Client: What are the two sequences?

Consultant: The target is an archaeal protein with an ArnR1-like winged helix-turn-helix domain: MGMVWLRVVRRPRLLDPRHFLQYCFRTEEQVQQARKILKEIAASGEVPDSEWRRFLVSSPGLYTKVMRALREFGLVEKREGRFALSKEFSASLRRFADYWEAVYESVKRGEPVDF

The starting design is a 94-residue helical minibinder: SEEEAEEEVARYLLRLLHHVQRPGDPRSQRIMGIYVREVLGEEAYEDYLEELREARGDLERLSLAYMRYFLKILMRAFRDPEEGARRLRAAARQ

Here is the predicted structure of the unmutated complex.
Amino acid sequence: MGMVWLRVVRRPRLLDPRHFLQYCFRTEEQVQQARKILKEIAASGEVPDSEWRRFLVSSPGLYTKVMRALREFGLVEKREGRFALSKEFSASLRRFADYWEAVYESVKRGEPVDF
Amino acid sequence: SEEEAEEEVARYLLRLLHHVQRPGDPRSQRIMGIYVREVLGEEAYEDYLEELREARGDLERLSLAYMRYFLKILMRAFRDPEEGARRLRAAARQ
């Protein structure tokens, strides 16, 4: 009993986040600060910004720089004074990937695509 | 429309991705810098140039830097696709 056109949808395999963060941050010190922030948020679900000292690894300056980057990348969001994990990064990458998928499918169907 | 702007953003990002894959090519370094400055601003551009200098031709370091800036550009552009498209278009004309 066969499925001729089964679309395989699999959940993303959990990758080692340390390697991923090396694409986001220039230095190991920044990676360690990012890891601490992400660990604290993951453990609590959300962290009030008044509790920001929970995130510290070395200095407030390093924390501020790394938190700003995490938010810029769309990995962390701040809502109503609380930090939480964000899906904005993956959503944006999906939009980028969906563009090429749409081009591929249009060409396969014989539809004109204006390169 | 927002959909048209997102498609335009994606098109420019695909063109930029070509250069992300060639970190040792001086032309690609110049083109990446134009996009960094236009989309992310002058401070980011100065940081980019300093990072290139510090890498001293190390392709692994250059590849990581290119990916990081590419991701920053991608995130900024998709956050506001009409503004992103405008900025990417302006970079492409230089």

Client: What does the site look like?

Consultant: It is largely helical and rich in aromatics, including target Tyr23, Phe73, Phe89, Phe96 and Tyr99, along with charged Arg26, Glu72, Glu88 and Arg95. The binder meets it mainly with helices 1 and 4, while helix 3 reaches Arg26. All structures and binding effects here are computed, not measured.

Client: The opening round makes L14Y and F78Y. What happens?

Consultant: The pair is predicted to strengthen binding and becomes the current lead. In helix 1, Tyr14 keeps leucine's packing against target Phe96 and Tyr99 and adds a hydrogen bond to the Phe96 backbone. In helix 4, Tyr78 retains phenylalanine's contacts with target Ser92, Arg95 and Phe96. Binder Glu51 also gains a salt bridge to target Arg26. The new bonds may help, but neither change is tested alone.

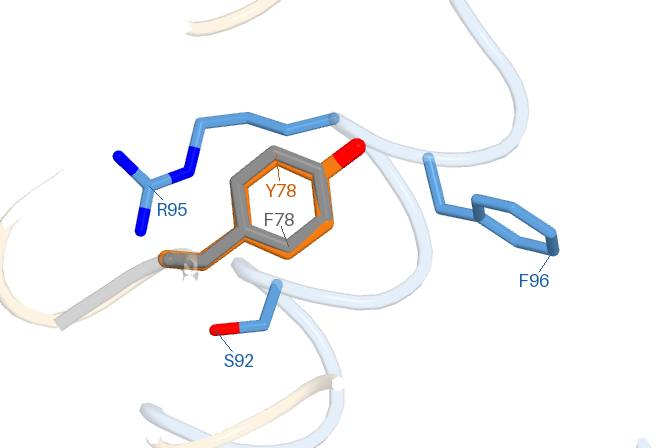
F78Y beside target Ser92, Arg95 and Phe96, with the old side chain gray, the new one orange and target residues blue. Here and below, any dashes link polar atoms that lie close in one sampled model; some don't hold up in repeat predictions, and the text doesn't count them.

Client: What about M75F with Y78F?

Consultant: Predicted affinity falls sharply, and no reliable pose emerges. Binder Met75 normally nestles among target Phe73, Glu88, Phe89 and Ser92. Since Phe78 merely restores the starting residue, I suspect a rigid ring fits poorly where flexible methionine sits.

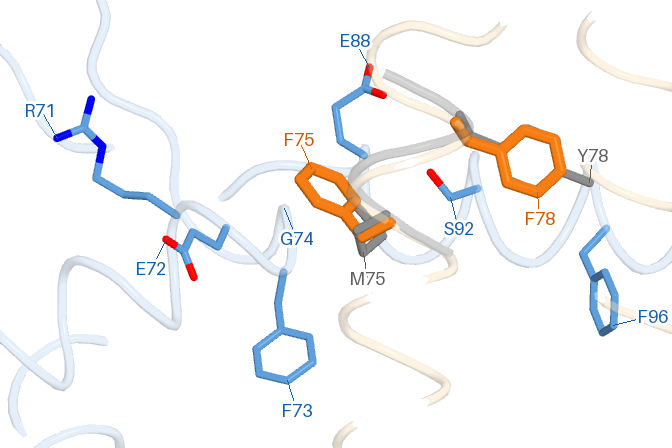
M75F and Y78F, with target residues including Phe73, Glu88, Ser92 and Phe96.

Client: And L71F with Y78T?

Consultant: That scores below the current lead. In helix 4, Phe71 keeps leucine's contacts with target Phe73 and Phe89 and adds Leu93. Thr78, however, only grazes target Ser92, and binder Glu6 loses its salt bridge to target Arg95. Losing the ring at 78 may outweigh the extra packing.

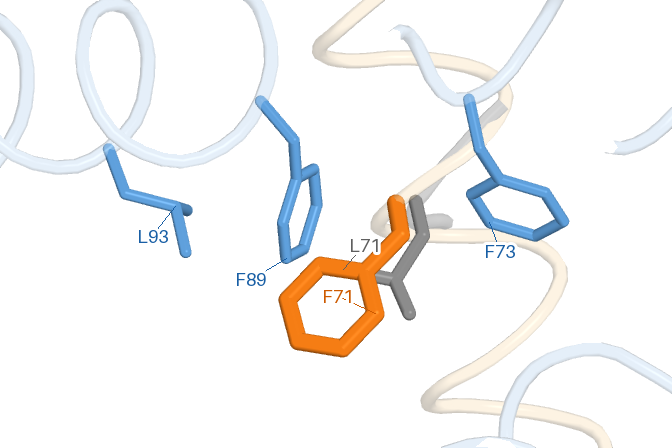
L71F with target Phe73, Phe89 and Leu93.

Client: The next round pairs A10K with R68N.

Consultant: The predicted effect is strongly negative, with no trustworthy pose. In the current lead, Ala10 lies against target Tyr99, and Arg68 against target Cys24 and Arg26. Lysine may crowd the first spot, or asparagine may be too short for the second.

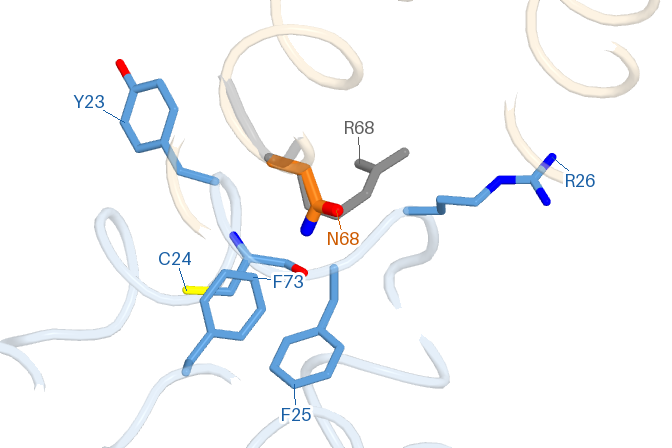
R68N laid onto the earlier design's pose, with target Tyr23, Cys24, Phe25, Arg26 and Phe73.

Client: How do E51A and R79K fare?

Consultant: They are predicted to diminish binding. Ala51, in helix 3, gives up the salt bridge to target Arg26 and hardly reaches it. Binder Arg79 bridges to target Glu88 and hydrogen-bonds to the backbone of target Arg71 and Glu72, whereas Lys79 holds no lasting contact. Lysine keeps the charge but lacks arginine's branched array of hydrogen-bond donors. Either loss could matter.

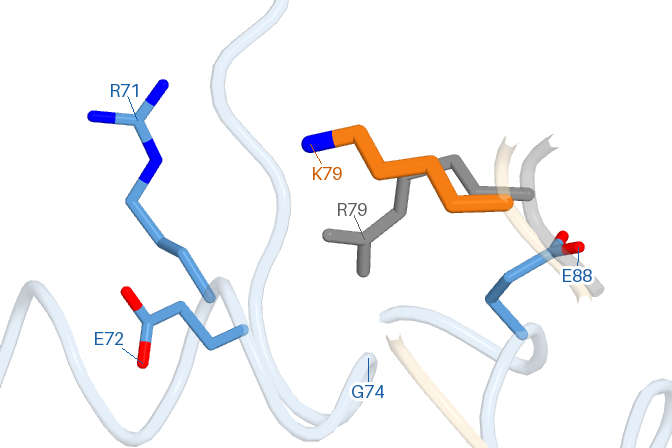
R79K with target Arg71, Glu72, Gly74 and Glu88.

Client: What do L13M and Y14H do?

Consultant: Predicted binding is essentially unchanged, so the current lead stays. Met13 rests on target Phe96 as leucine does, and His14 reproduces tyrosine's packing and backbone hydrogen bond. Another ring that can donate a hydrogen bond seems to serve about as well.

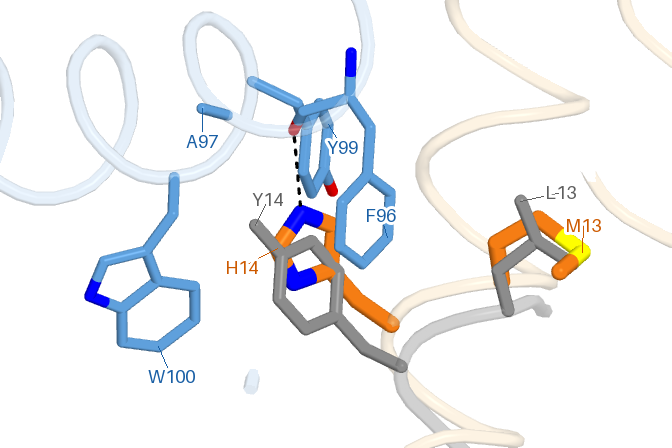
Y14H and L13M with target Phe96, Ala97, Tyr99 and Trp100.

Client: And Y78N by itself?

Consultant: It is predicted to weaken binding. Asn78 touches and hydrogen-bonds to target Arg95 but loses the packing on Ser92 and Phe96, and the salt bridge from binder Glu6 disappears too. A small polar group apparently cannot replace the ring's broad surface.

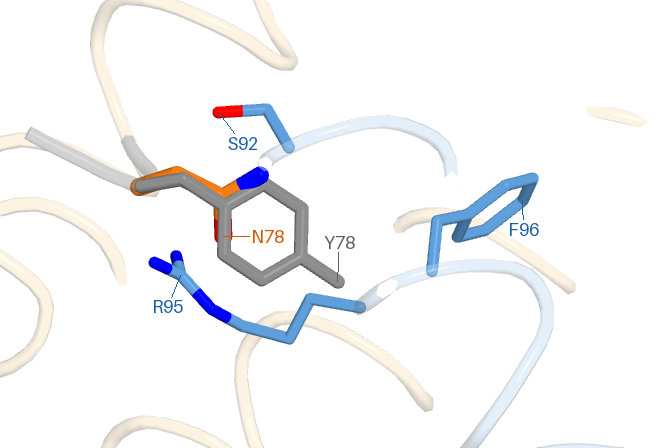
Y78N with target Ser92, Arg95 and Phe96.

Client: Next come E6D and R68D.

Consultant: This variant scores far below the current lead and has no dependable pose. Binder Glu6 normally pairs with target Arg95, while binder Arg68 lies near the like-charged target Arg26. An acid at 68 might look complementary, but aspartate probably cannot supply arginine's long packing surface.

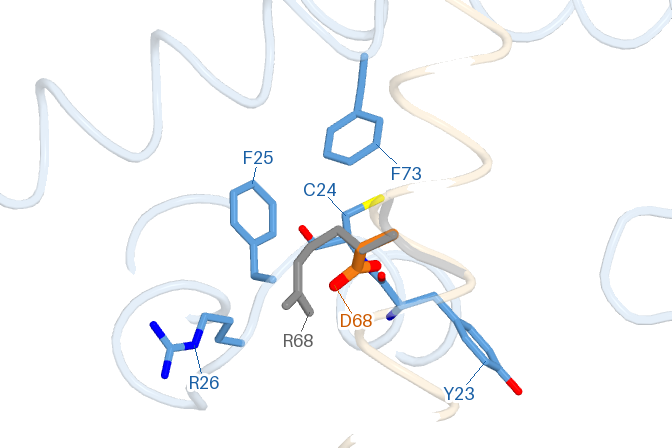
R68D laid onto the earlier design's pose, with target Tyr23, Cys24, Phe25, Arg26 and Phe73.

Client: What about E6D alone?

Consultant: Predicted affinity rises, and this becomes the current lead. Asp6, in helix 1, keeps the salt bridge to target Arg95 with less packing. Elsewhere, binder Glu51 loses its bridge to target Arg26, and binder Arg61 no longer sits near that like charge. The contacts don't clearly explain the gain, but the result points to R68D as the previous round's problem.

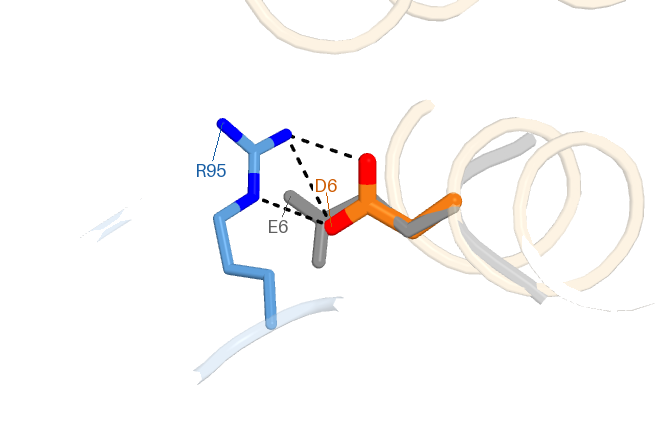
E6D with target Arg95.

Client: How about A10S with L74F?

Consultant: Together they are predicted to boost binding, and both are carried forward. Ser10 stays against target Tyr99. Phe74, in helix 4, covers target Ser92, Leu93 and Phe96 as leucine does. Binder Leu17 now reaches Phe96 while binder Phe70 leaves it, and the Glu51 bridge returns. The larger ring may fill this patch better, though serine could contribute.

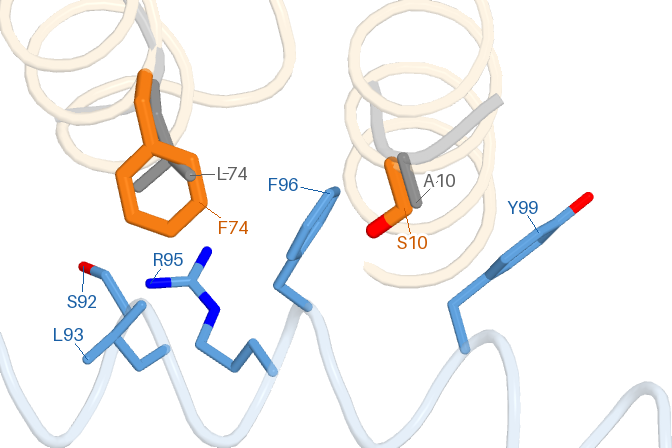
L74F and A10S with target Ser92, Leu93, Arg95, Phe96 and Tyr99.

Client: This round combines D6R, E54R and M75F.

Consultant: Predicted affinity drops steeply, leaving no credible pose. Binder Asp6 and Glu54 normally pair with target Arg95 and Arg26, so both reversals would put positive charge against positive charge. Phe75 is again a suspect, but the three effects can't be separated.

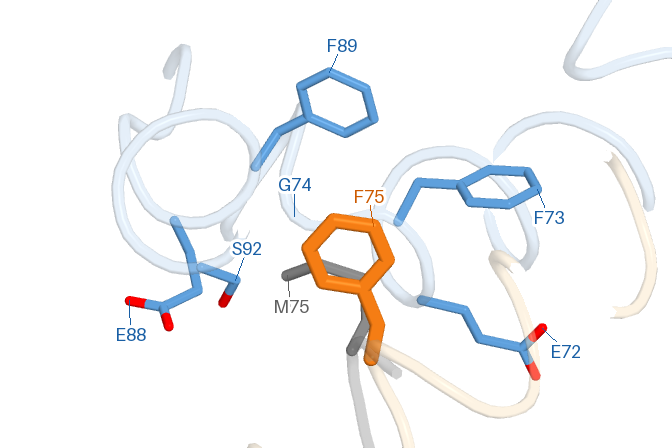
M75F with target residues including Phe73, Glu88, Phe89 and Ser92.

Client: What follows from E7R, R11Q and Y14R?

Consultant: They are predicted to weaken binding greatly. Binder position 7 only brushes target Tyr99 either way. Gln11 keeps its packing on Tyr99 and adds a hydrogen bond to the backbone of target Asp114. Arg14 still touches target Phe96 but loses the backbone bond and the Tyr99 contact, and binder Leu17 slips off Phe96. Losing the ring at 14 is a plausible cause.

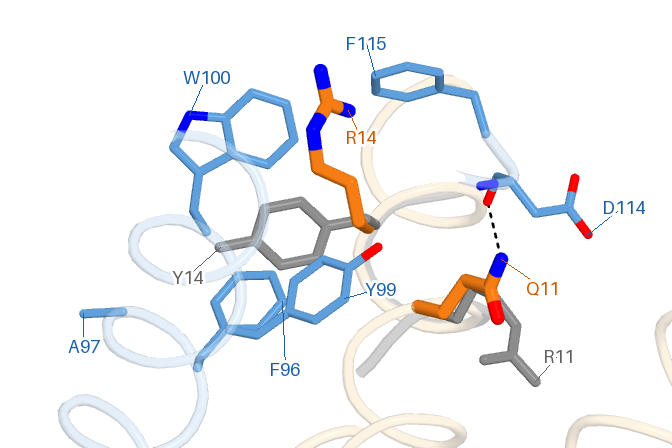
Y14R and R11Q with target residues including Phe96, Tyr99, Trp100 and Asp114.

Client: And R11V with L17M?

Consultant: The pair scores far below the current lead. In helix 1, Val11 still touches target Tyr99 and Met17 still touches target Phe96, while binder Lys72 loses a salt bridge to target Glu72. The contacts hardly account for so large a drop. Perhaps valine, short and less suited to helices, substitutes poorly for arginine beside an aromatic ring.

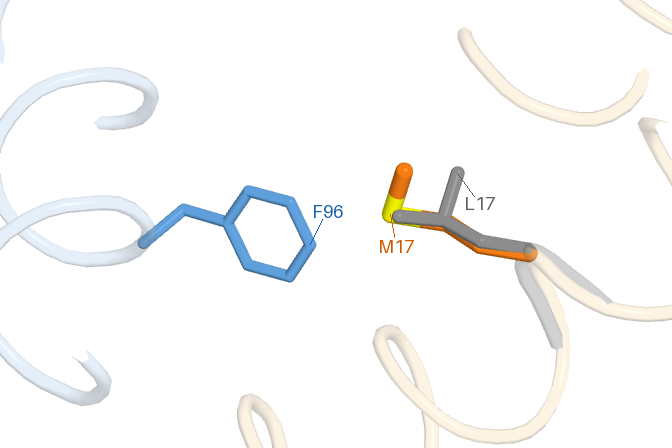
L17M with target Phe96, the old binder laid onto the new pose.

Client: What about L17F, E54F and Y78L?

Consultant: The predicted effect is heavily negative, and the pose is too uncertain to read. The changes enlarge a side chain touching target Phe96, remove the acid paired with target Arg26 and take the ring from binder position 78. Any of these could be responsible.

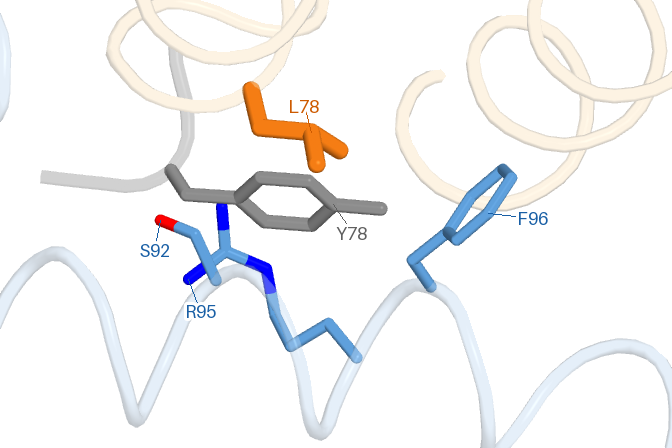
Y78L with target Ser92, Arg95 and Phe96.

Client: How do E2R, Y48F and P81Q fare?

Consultant: The predicted effect is positive, making this the current lead. Binder positions 2 and 48, in helices 1 and 3, have no stable target contact before or after. Position 81, in helix 5, just skims target Arg95 as either residue. The contacts offer no explanation, so any benefit may be indirect.

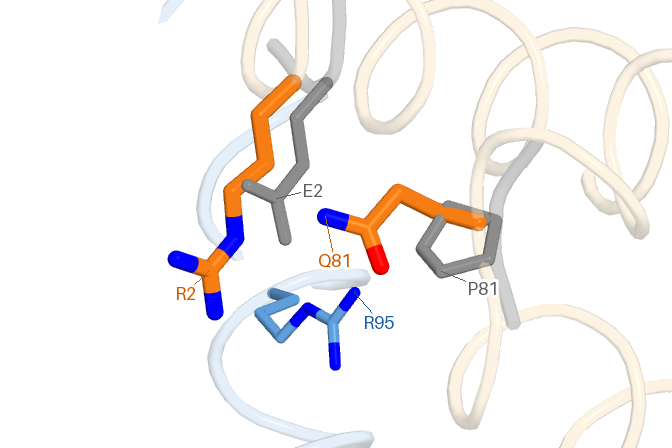
P81Q and E2R with target Arg95.

Client: Then E7Y with R11I?

Consultant: They are predicted to diminish binding substantially. Tyr7 now packs against target Tyr99, which glutamate only grazes, and Ile11 keeps arginine's contact with it. Yet binder Leu17 loses target Phe96. Every variant replacing Arg11 fares much worse in the predictions, which suggests arginine matters, although other changes always accompany it.

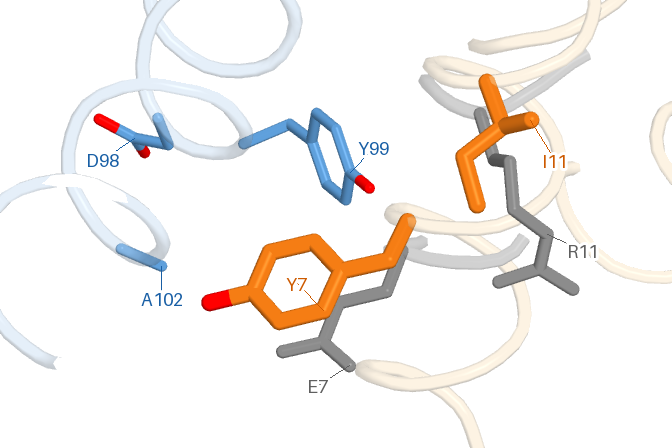
E7Y and R11I with target Asp98, Tyr99 and Ala102.

Client: And F74I alone?

Consultant: Predicted affinity falls a long way. Ile74 keeps target Ser92 and Leu93 but loses Phe96. Binder Leu17 also leaves Phe96, while binder Phe70 moves back onto it. This single change suggests the ring at 74 helps organize the packing around Phe96, which the smaller, branched isoleucine cannot do.

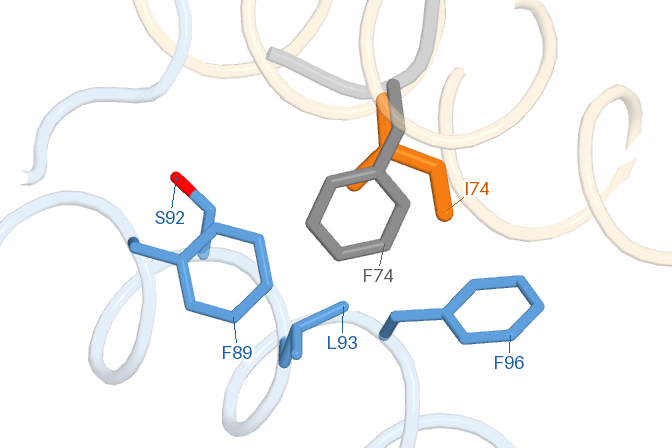
F74I with target Phe89, Ser92, Leu93 and Phe96.

Client: Which design comes out best overall?

Consultant: The one carrying E2R, E6D, A10S, L14Y, Y48F, L74F, F78Y and P81Q. It scores far above the start in predicted binding, with a confidently modelled interface.

Its sequence is: SREEADEEVSRYLYRLLHHVQRPGDPRSQRIMGIYVREVLGEEAYEDFLEELREARGDLERLSLAYMRYFLKIFMRAYRDQEEGARRLRAAARQ

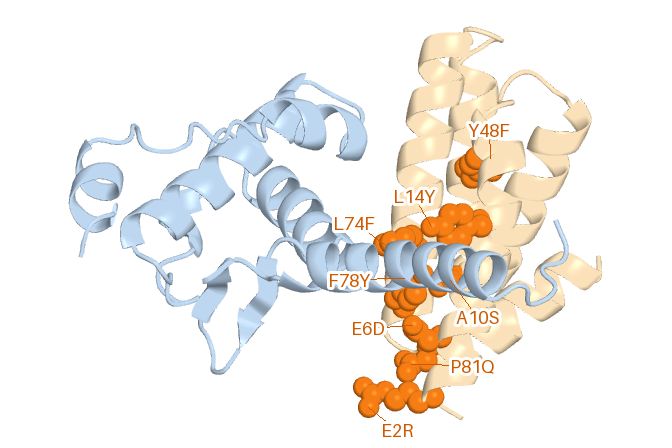
The whole final complex, with the target pale blue, the binder pale orange and side chains that differ from the start as orange spheres.

Client: So what does this target want from a binder?

Consultant: The predictions favor aromatic packing around target Phe96: phenylalanine at binder position 74, tyrosine at 78, and a hydrogen-bonding ring, tyrosine or histidine, at 14. Leu13 and Leu17 complete that cluster. Binder Leu71 and Met75 cover target Phe73 and Phe89, while Leu64 and Met67 cover target Tyr23. Beside target Tyr99, the favored design has a small residue at 10 and arginine at 11.

Around that core, the predictions favor aspartate at 6 for target Arg95, glutamates at 51 and 54 for target Arg26, and arginine at 79 for target Glu88. Binder Arg68 appears worth keeping despite the nearby like charge.

They argue against small or branched replacements at 74 and 78, and against aspartate at 68. Phenylalanine at 75, arginine at 14, replacing Arg11 and reversing the acids at 6 and 54 also look risky, though those cautions rest on combined changes.